A nanobody against a bacterial DUF2249 domain-containing protein

How do you grip a surface where nonpolar side chains and charged groups sit side by side? Covering the former releases water, while covering the latter is costly unless they find new partners. That is the problem posed by this largely helical site on a bacterial DUF2249 domain-containing protein.

Here is the target: MSDTEQVLDVRNEPPFRRHELIFRTYQALQPGEGFLLVNDHDPKPLYYQFSAEHAGEFTWDYVETGPDVWRVRIGRTAP

And here is our starting nanobody: QVQLQESGGGLVQAGGSLRLSCAASGHTSYILYIGWFRQAPGKEREFVGAIYWYVDDTSYADSVKDRFTISRDNAKNTVYLEMNNLKPEDTAVYYCAASTNIGDPGPDSSYYDYWGQGTQVTVSS

Here is the predicted structure of the unmutated complex.
């Protein structure tokens, strides 16, 4: 089992593909698991979607807040 | 993937009110942000205002602030632009646009992926 945190860097992906990749990655998480999202903009719109659809089921921790690189640790809550 | 259709445009006297609708269909779960833009003859397209799809947080261009209100009804996949105290300067084709971009798009029209066909608003003096 790898101890390396999964990193999902979407900066070189077309915008329409970023959303799909992020949700695919999130849906594959087991409780207590997470990944580090790397984006070129504040993913605040995505946070609002998670808050609306997954309230109480996800974690969201900003690691780097721009201006050029945004890193957010997104996870699934432990039971 | 996402289709947008504006409605509610028309002719209205100065000082009047009009409500535009922007109905979304297709992969609406990918929509994160809806913006309204307008373009008058001979002018560049300009930002009017916007709303997040999942929360009632709005922004407006200074020229329409306090006169225009954007709201949403996600049960109907629809965003509204309520325009009050209309002026002849508000005459334009109004467009709604959707962003599926996970980053905050702001007023930059290039960040919006899908566009409606537009609806004409004409304000007579």
């Amino acid at each position: 089992m790898s101890d390396t945190e999964q990193v999902l860097d979407v900066r070189n992906e077309p915008p329409f593909r970023r959303h799909e990749l992020i949700f695919r990655t999130y849906q594959a998480l087991q409780p207590g698991e997470g990944f580090l999202l790397v984006n070129d903009h504040d993913p605040k719109p995505l946070y609002y979607q998670f808050s609306a659809e997954h309230a109480g089921e996800f974690t969201w921790d900003y690691v780097e807040t721009g201006p050029d690189v945004w890193r957010v640790r997104i996870g699934r809550t432990a039971p | 993937q996402v289709q947008l259709q504006e409605s509610g445009g028309g002719l209205v006297q100065a000082g009047g009110s009009l409500r535009l609708s922007c109905a979304a269909s297709g992969h609406t779960s990918y929509i994160l942000y809806i913006g309204w833009f307008r373009q008058a003859p001979g002018k560049e397209r300009e930002f009017v205002g916007a709303i997040y799809w999942y929360v009632d947080d709005t922004s407006y261009a200074d020229s329409v602030k306090d006169r225009f209100t954007i709201s949403r009804d996600n049960a109907k996949n629809t965003v509204y632009l309520e325009m009050n105290n209309l002026k002849p300067e508000d005459t334009a084709v109004y467009y709604c646009a959707a962003s599926t971009n996970i980053g905050d798009p702001g007023p930059d029209s290039s960040y919006y992926d899908y566009w409606g066909q537009g609806t004409q608003v004409t304000v007579s003096s």

Every structure and every effect on binding comes from a computer prediction, with nothing measured. Residues are numbered sequentially along each chain, without an antibody numbering scheme.

At the start, the binder's CDR1 loop meets target H19, P45 and Q49, CDR2 lies along the helix bearing target Y48, and CDR3 reaches from target P15 across to the loop at H41 and D42. Each design makes substitutions in the best binder so far, which we call the incumbent.

Design 1. We begin with L32->V and Y52->G. Binder L32 rests against target P45 and Q49, and binder Y52 against P45 and Y48. So here's the deal: this variant is predicted to bind far worse. It has no reliable docked position. Both side chains shrink, so lost cover over P45 is a plausible cause, though we cannot apportion blame.

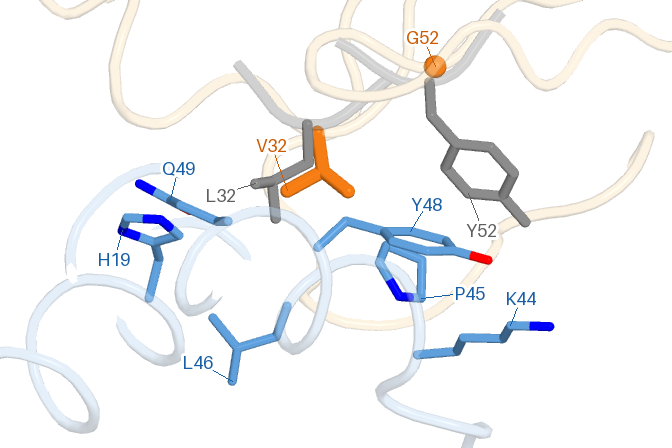
L32->V and Y52->G near target P45, Y48 and Q49, with old side chains gray, new ones orange and target residues blue. Only one of the repeated predictions is pictured each time, with dashes for its possible hydrogen bonds; the discussion ignores those that don't recur across predictions.

Design 2. Next is D57->N in CDR2, where the aspartate only grazes target Y48. With this substitution present, the predicted hold stays about the same, and we keep the incumbent. Asparagine grazes Y48 too, suggesting that the charge matters little in this setting.

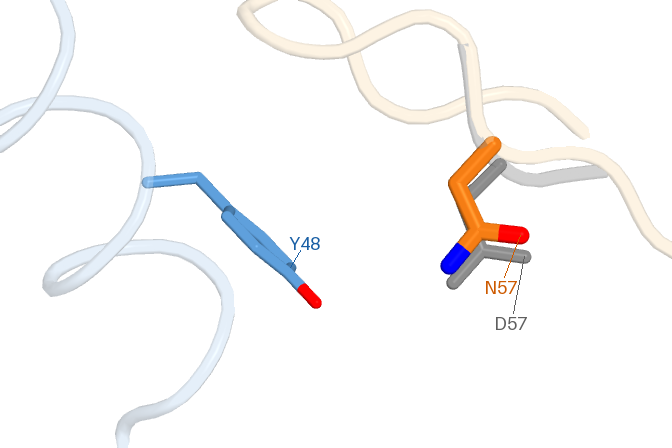
D57->N beside target Y48.

Design 3. Now we combine L32->I, N101->K and I102->W. L32 touches target P45 and Q49; in CDR3, N101 touches target P15, and I102 nestles among target R18, H19, I22, N39 and L46. Set against the incumbent, computed affinity comes out far behind. No trustworthy complex emerges. Tryptophan may be too bulky for that niche, but the other substitutions could also contribute.

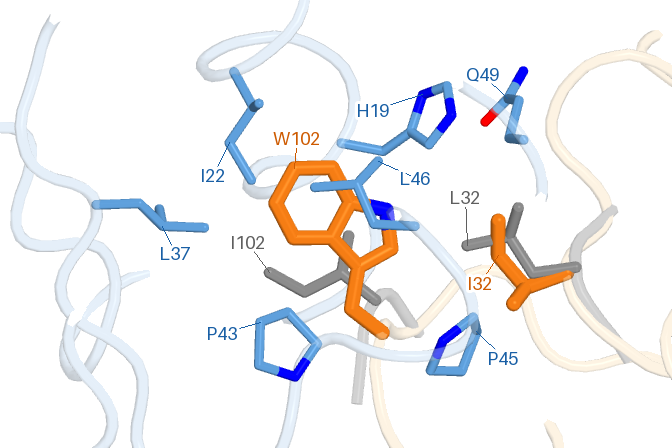
I102->W and L32->I, overlaid on the earlier design's pose, near target H19, I22, P45 and L46.

Design 4. Take Y52->W alone, replacing the ring that lies against target P45 and Y48. If we make it, binding is expected to be poorer. The binder's placement becomes uncertain, so being aromatic is apparently not enough, and the ring's shape may matter.

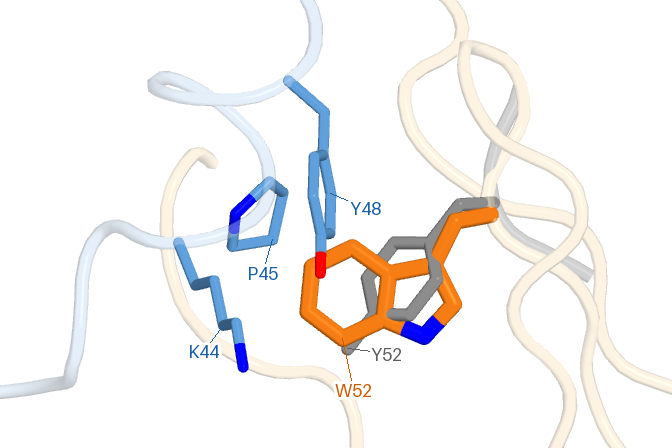
Y52->W beside target K44, P45 and Y48.

Design 5. Here Y52->W, again at target P45 and Y48, comes with I102->L, in the niche by target H19, I22 and L46. The story with this pair is weaker predicted binding. Again there is no dependable pose. Since tryptophan alone already hurts, we learn little about leucine.

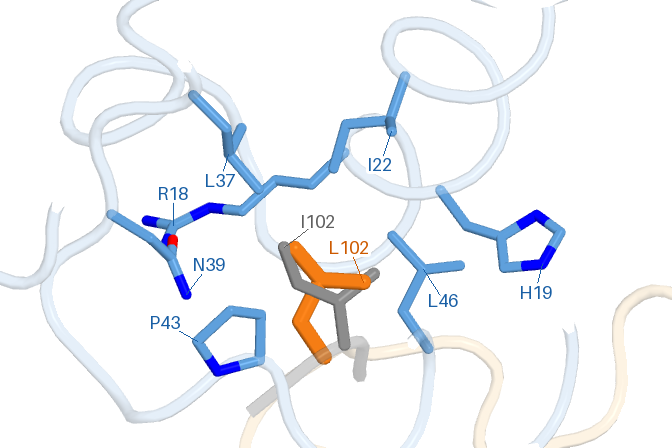
I102->L among target H19, I22, N39 and L46.

Design 6. I102->D puts a charge where isoleucine meets target R18, H19, I22, N39 and L46. With aspartate present, the modelled grip loosens. It hydrogen-bonds to target N39 and H41 and still touches L46, but leaves R18, H19 and I22. Binder Y111 also loses target H41. The new bonds probably cannot repay the lost packing and the cost of stripping water from a carboxylate.

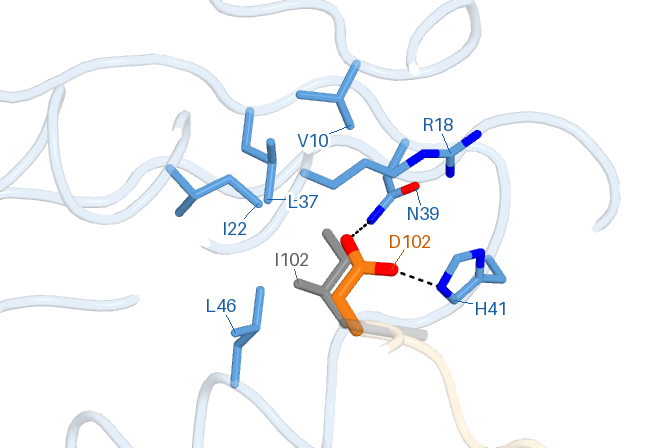
I102->D near target I22, N39, H41 and L46.

Design 7. Consider L32->G, N101->V and G103->L. L32 contacts target P45 and Q49, N101 contacts target P15, and G103 skims the target loop around D42. Predicted affinity falls far short of the incumbent's. With no credible pose, we can only suspect a gap at binder position 32 or crowding at 103.

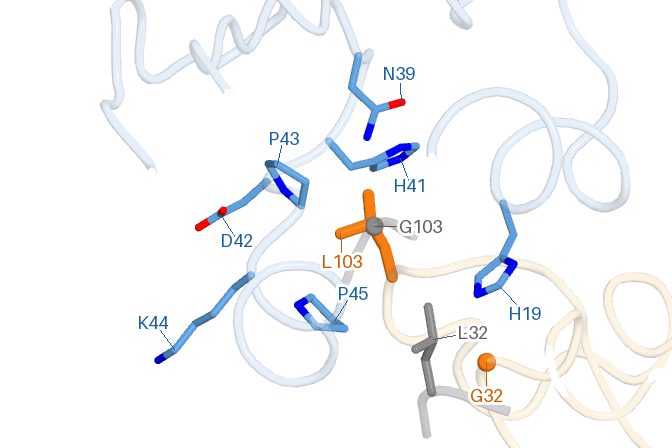
G103->L and L32->G near target H41, D42, P43 and P45.

Design 8. Now come Y54->F, V55->A and Y111->F. In CDR2, Y54 lies along target Y48, Q49, A52 and E53, hydrogen-bonding to Q49 and E53, while V55 touches target Y48. In CDR3, Y111 meets target H41. Make these substitutions and binding is expected to improve, so this becomes the incumbent. F54 gives up the hydrogen bonds and E53 but keeps its other packing, and A55 and F111 keep their partners. Binder D57 now presses on target Y48 and forms a salt bridge with target K44. Perhaps the trimmed CDR2 settles more comfortably, though no single substitution can take the credit.

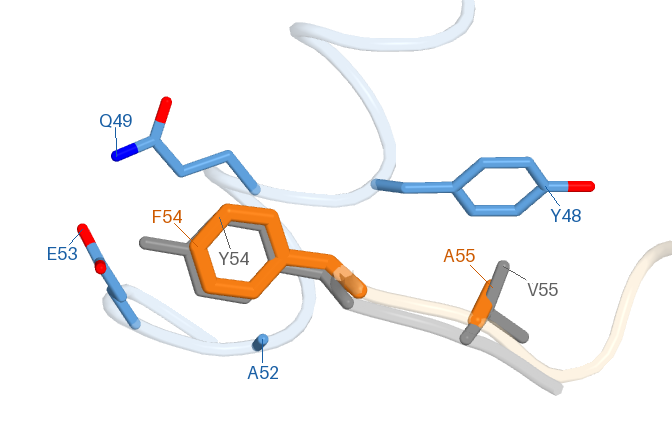
Y54->F and V55->A along target Y48, Q49, A52 and E53.

Design 9. In CDR1 we try L32->M and Y33->L. L32 sits on target P45 and Q49, while Y33 has no consistent partner. Here's how it goes: the pair is predicted to bind better, and we carry both forward. M32 keeps P45 and trades Q49 for target H19 and L46, and L33 reaches P45, although binder I102 loses target R18. Methionine's longer, flexible chain may fit this patch better, but either substitution could be responsible.

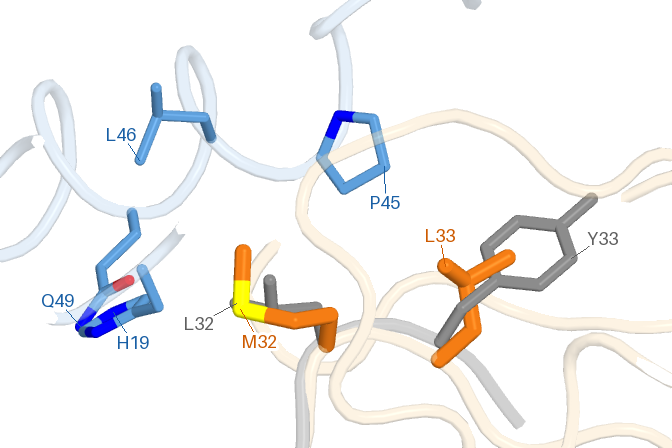
L32->M and Y33->L near target H19, P45, L46 and Q49.

Design 10. Next are M32->I and Y52->M. The methionine spans target H19, P45 and L46, and the tyrosine now covers target K44, P45 and Y48. With both substitutions in place, the computed hold slackens greatly. No convincing arrangement is found, possibly because we lose both reach and a flat ring around P45.

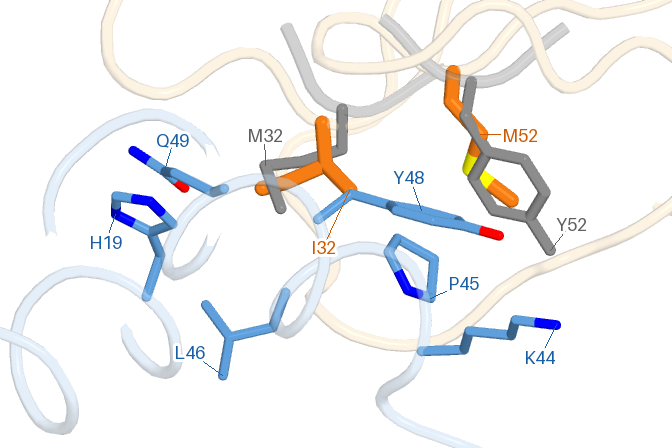
M32->I and Y52->M near target H19, K44, P45 and Y48.

Design 11. P105->G changes a CDR3 residue with no lasting target contact. Against the incumbent, predicted affinity comes out ahead, and we adopt the glycine. It has no steady partner either, but binder D104 gains packing against target D42, while binder L33 leaves target P45. A freer backbone may help its neighbour settle; the contacts alone do not clearly explain the gain.

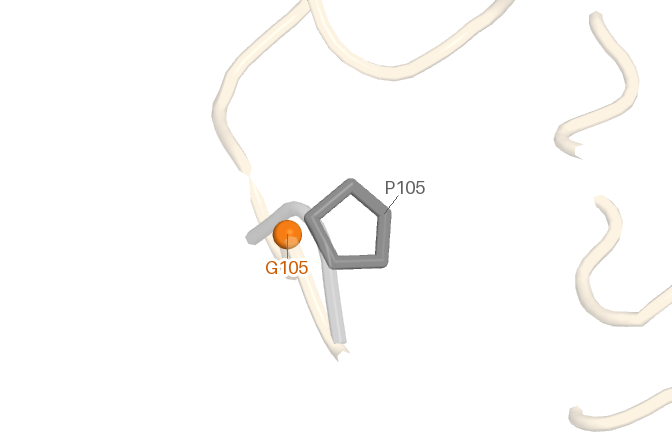
P105->G, with no target residue near enough to draw.

Design 12. We pair Y52->Q, at target K44, P45 and Y48, with I102->L, at target H19, I22 and L46. If both are made, we expect far poorer binding. The binder cannot be placed with confidence. Losing the ring may be costly, and leucine's different branching may add to that.

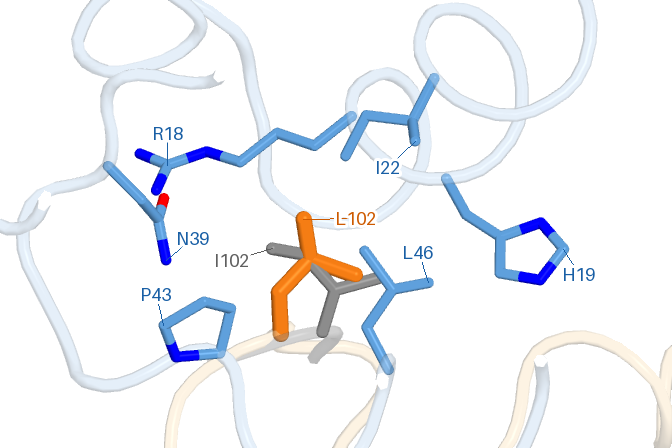
I102->L surrounded by target H19, I22 and L46.

Design 13. Now take F54->E, D104->H and F111->N. F54 covers target Y48, Q49 and A52, and F111 meets target H41. D104 touches target D42 and P45, with a backbone-to-backbone hydrogen bond to D42. The upshot is much worse predicted binding, with no settled pose. Swapping two rings for polar groups plausibly removes useful packing, though the histidine could matter too.

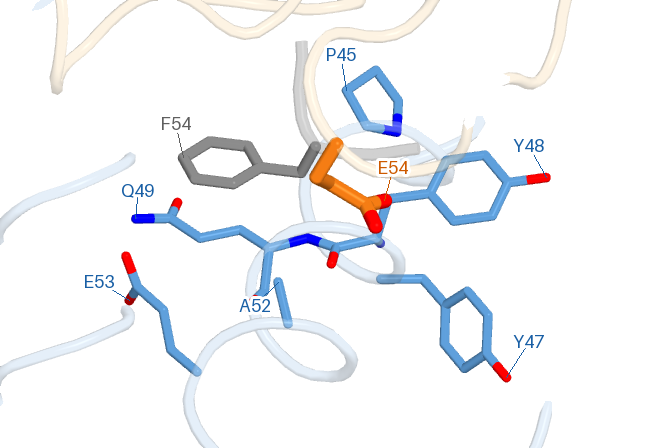
F54->E, overlaid on the earlier design's pose, near target Y48, Q49, A52 and E53.

Design 14. Here we have D57->E and G103->S. D57 pairs with target K44 and both touches and hydrogen-bonds to target Y48, while G103 brushes the loop around target D42. With these present, the modelled hold weakens. S103 gains a hydrogen bond to target N39 and contact with H41, but E57 keeps only the Y48 packing. Its extra methylene may carry the carboxylate out of position.

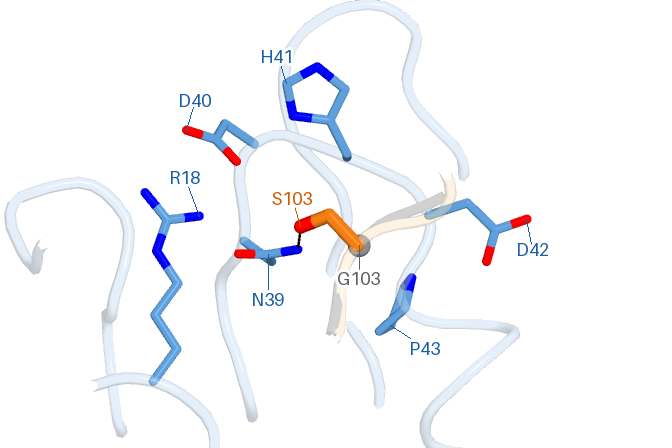
G103->S near target N39, H41 and D42.

Design 15. Try F54->L, I102->M and F111->S. The old residues meet, respectively, the target's Y48, Q49 and A52 patch, its H19, I22 and L46 niche, and its H41. Computed affinity trails the incumbent by a long way. The pose is too uncertain to read, and disturbing three contact points together may simply be too much.

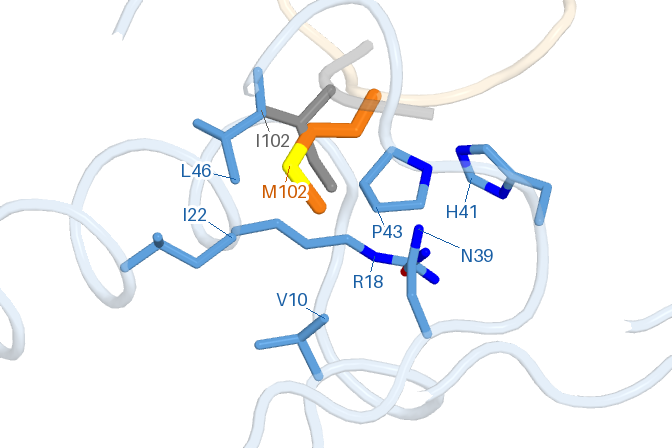
I102->M near target R18, I22, N39 and L46.

Design 16. What about I102->M alone, where isoleucine touches target H19, I22 and L46? Make it, and binding is expected to be far poorer. Methionine keeps those partners and adds target R18, and binder Y30 and N101 gain contacts too. But binder D104 loses its backbone bond to target D42, and binder M32 loses target L46. The longer chain seems to shift the binder, trading valuable contacts for lesser ones.

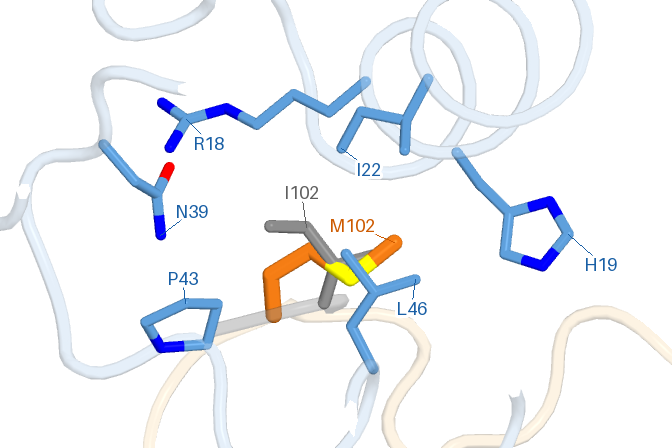
I102->M among target R18, H19, I22 and L46.

Design 17. We turn to G103->R and D104->T. The glycine skims the loop around target D42, and the aspartate bonds to that residue's backbone and touches target P45. With both present, the predicted grip loosens. R103 meets target H41, and T104 keeps the backbone bond while exchanging P45 for target K44. However, binder M32, Y52 and I102 lose target L46, K44 and I22 respectively, suggesting that a local change unsettles the wider fit.

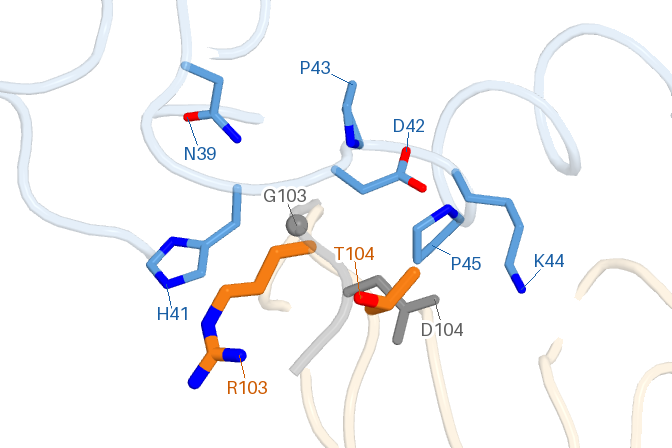
D104->T and G103->R near target H41, D42, K44 and P45.

The best overall is design 11, predicted to bind far better than the start, with a confidently modelled interface. It carries L32->M, Y33->L, Y54->F, V55->A, P105->G and Y111->F.

Its sequence is: QVQLQESGGGLVQAGGSLRLSCAASGHTSYIMLIGWFRQAPGKEREFVGAIYWFADDTSYADSVKDRFTISRDNAKNTVYLEMNNLKPEDTAVYYCAASTNIGDGGPDSSFYDYWGQGTQVTVSS

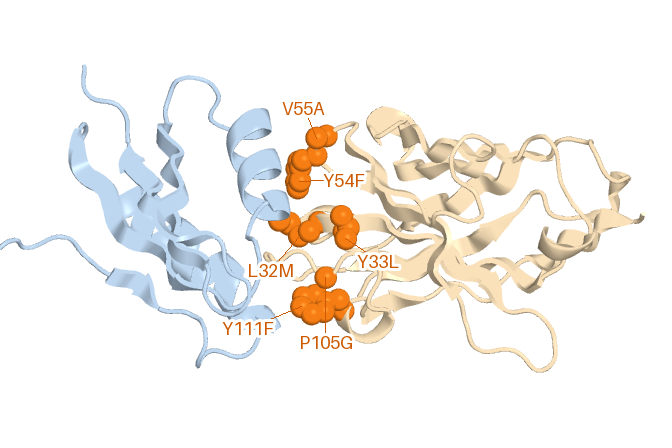
The whole final complex, with the target pale blue, the binder pale orange and side chains that differ from the start as orange spheres.

So what does this target want? The predictions favor close packing around its P45, L46 and Y48, supplied by a flexible nonpolar residue at binder position 32, tyrosine at 52, and phenylalanine at 54 beside a small residue at 55. They favor a short acid at binder 57 facing target K44. In CDR3, they favor isoleucine at 102 for the H19, I22 and L46 niche, glycines at 103 and 105, a backbone bond from 104 to target D42, and a ring at 111 against target H41. The preferences at 52, 102 and 105 rest on single substitutions, while the others are inferred from combinations. The predictions discourage replacing binder Y52, putting charge or extra length at 102, crowding 103, and gaining new contacts at the expense of this core.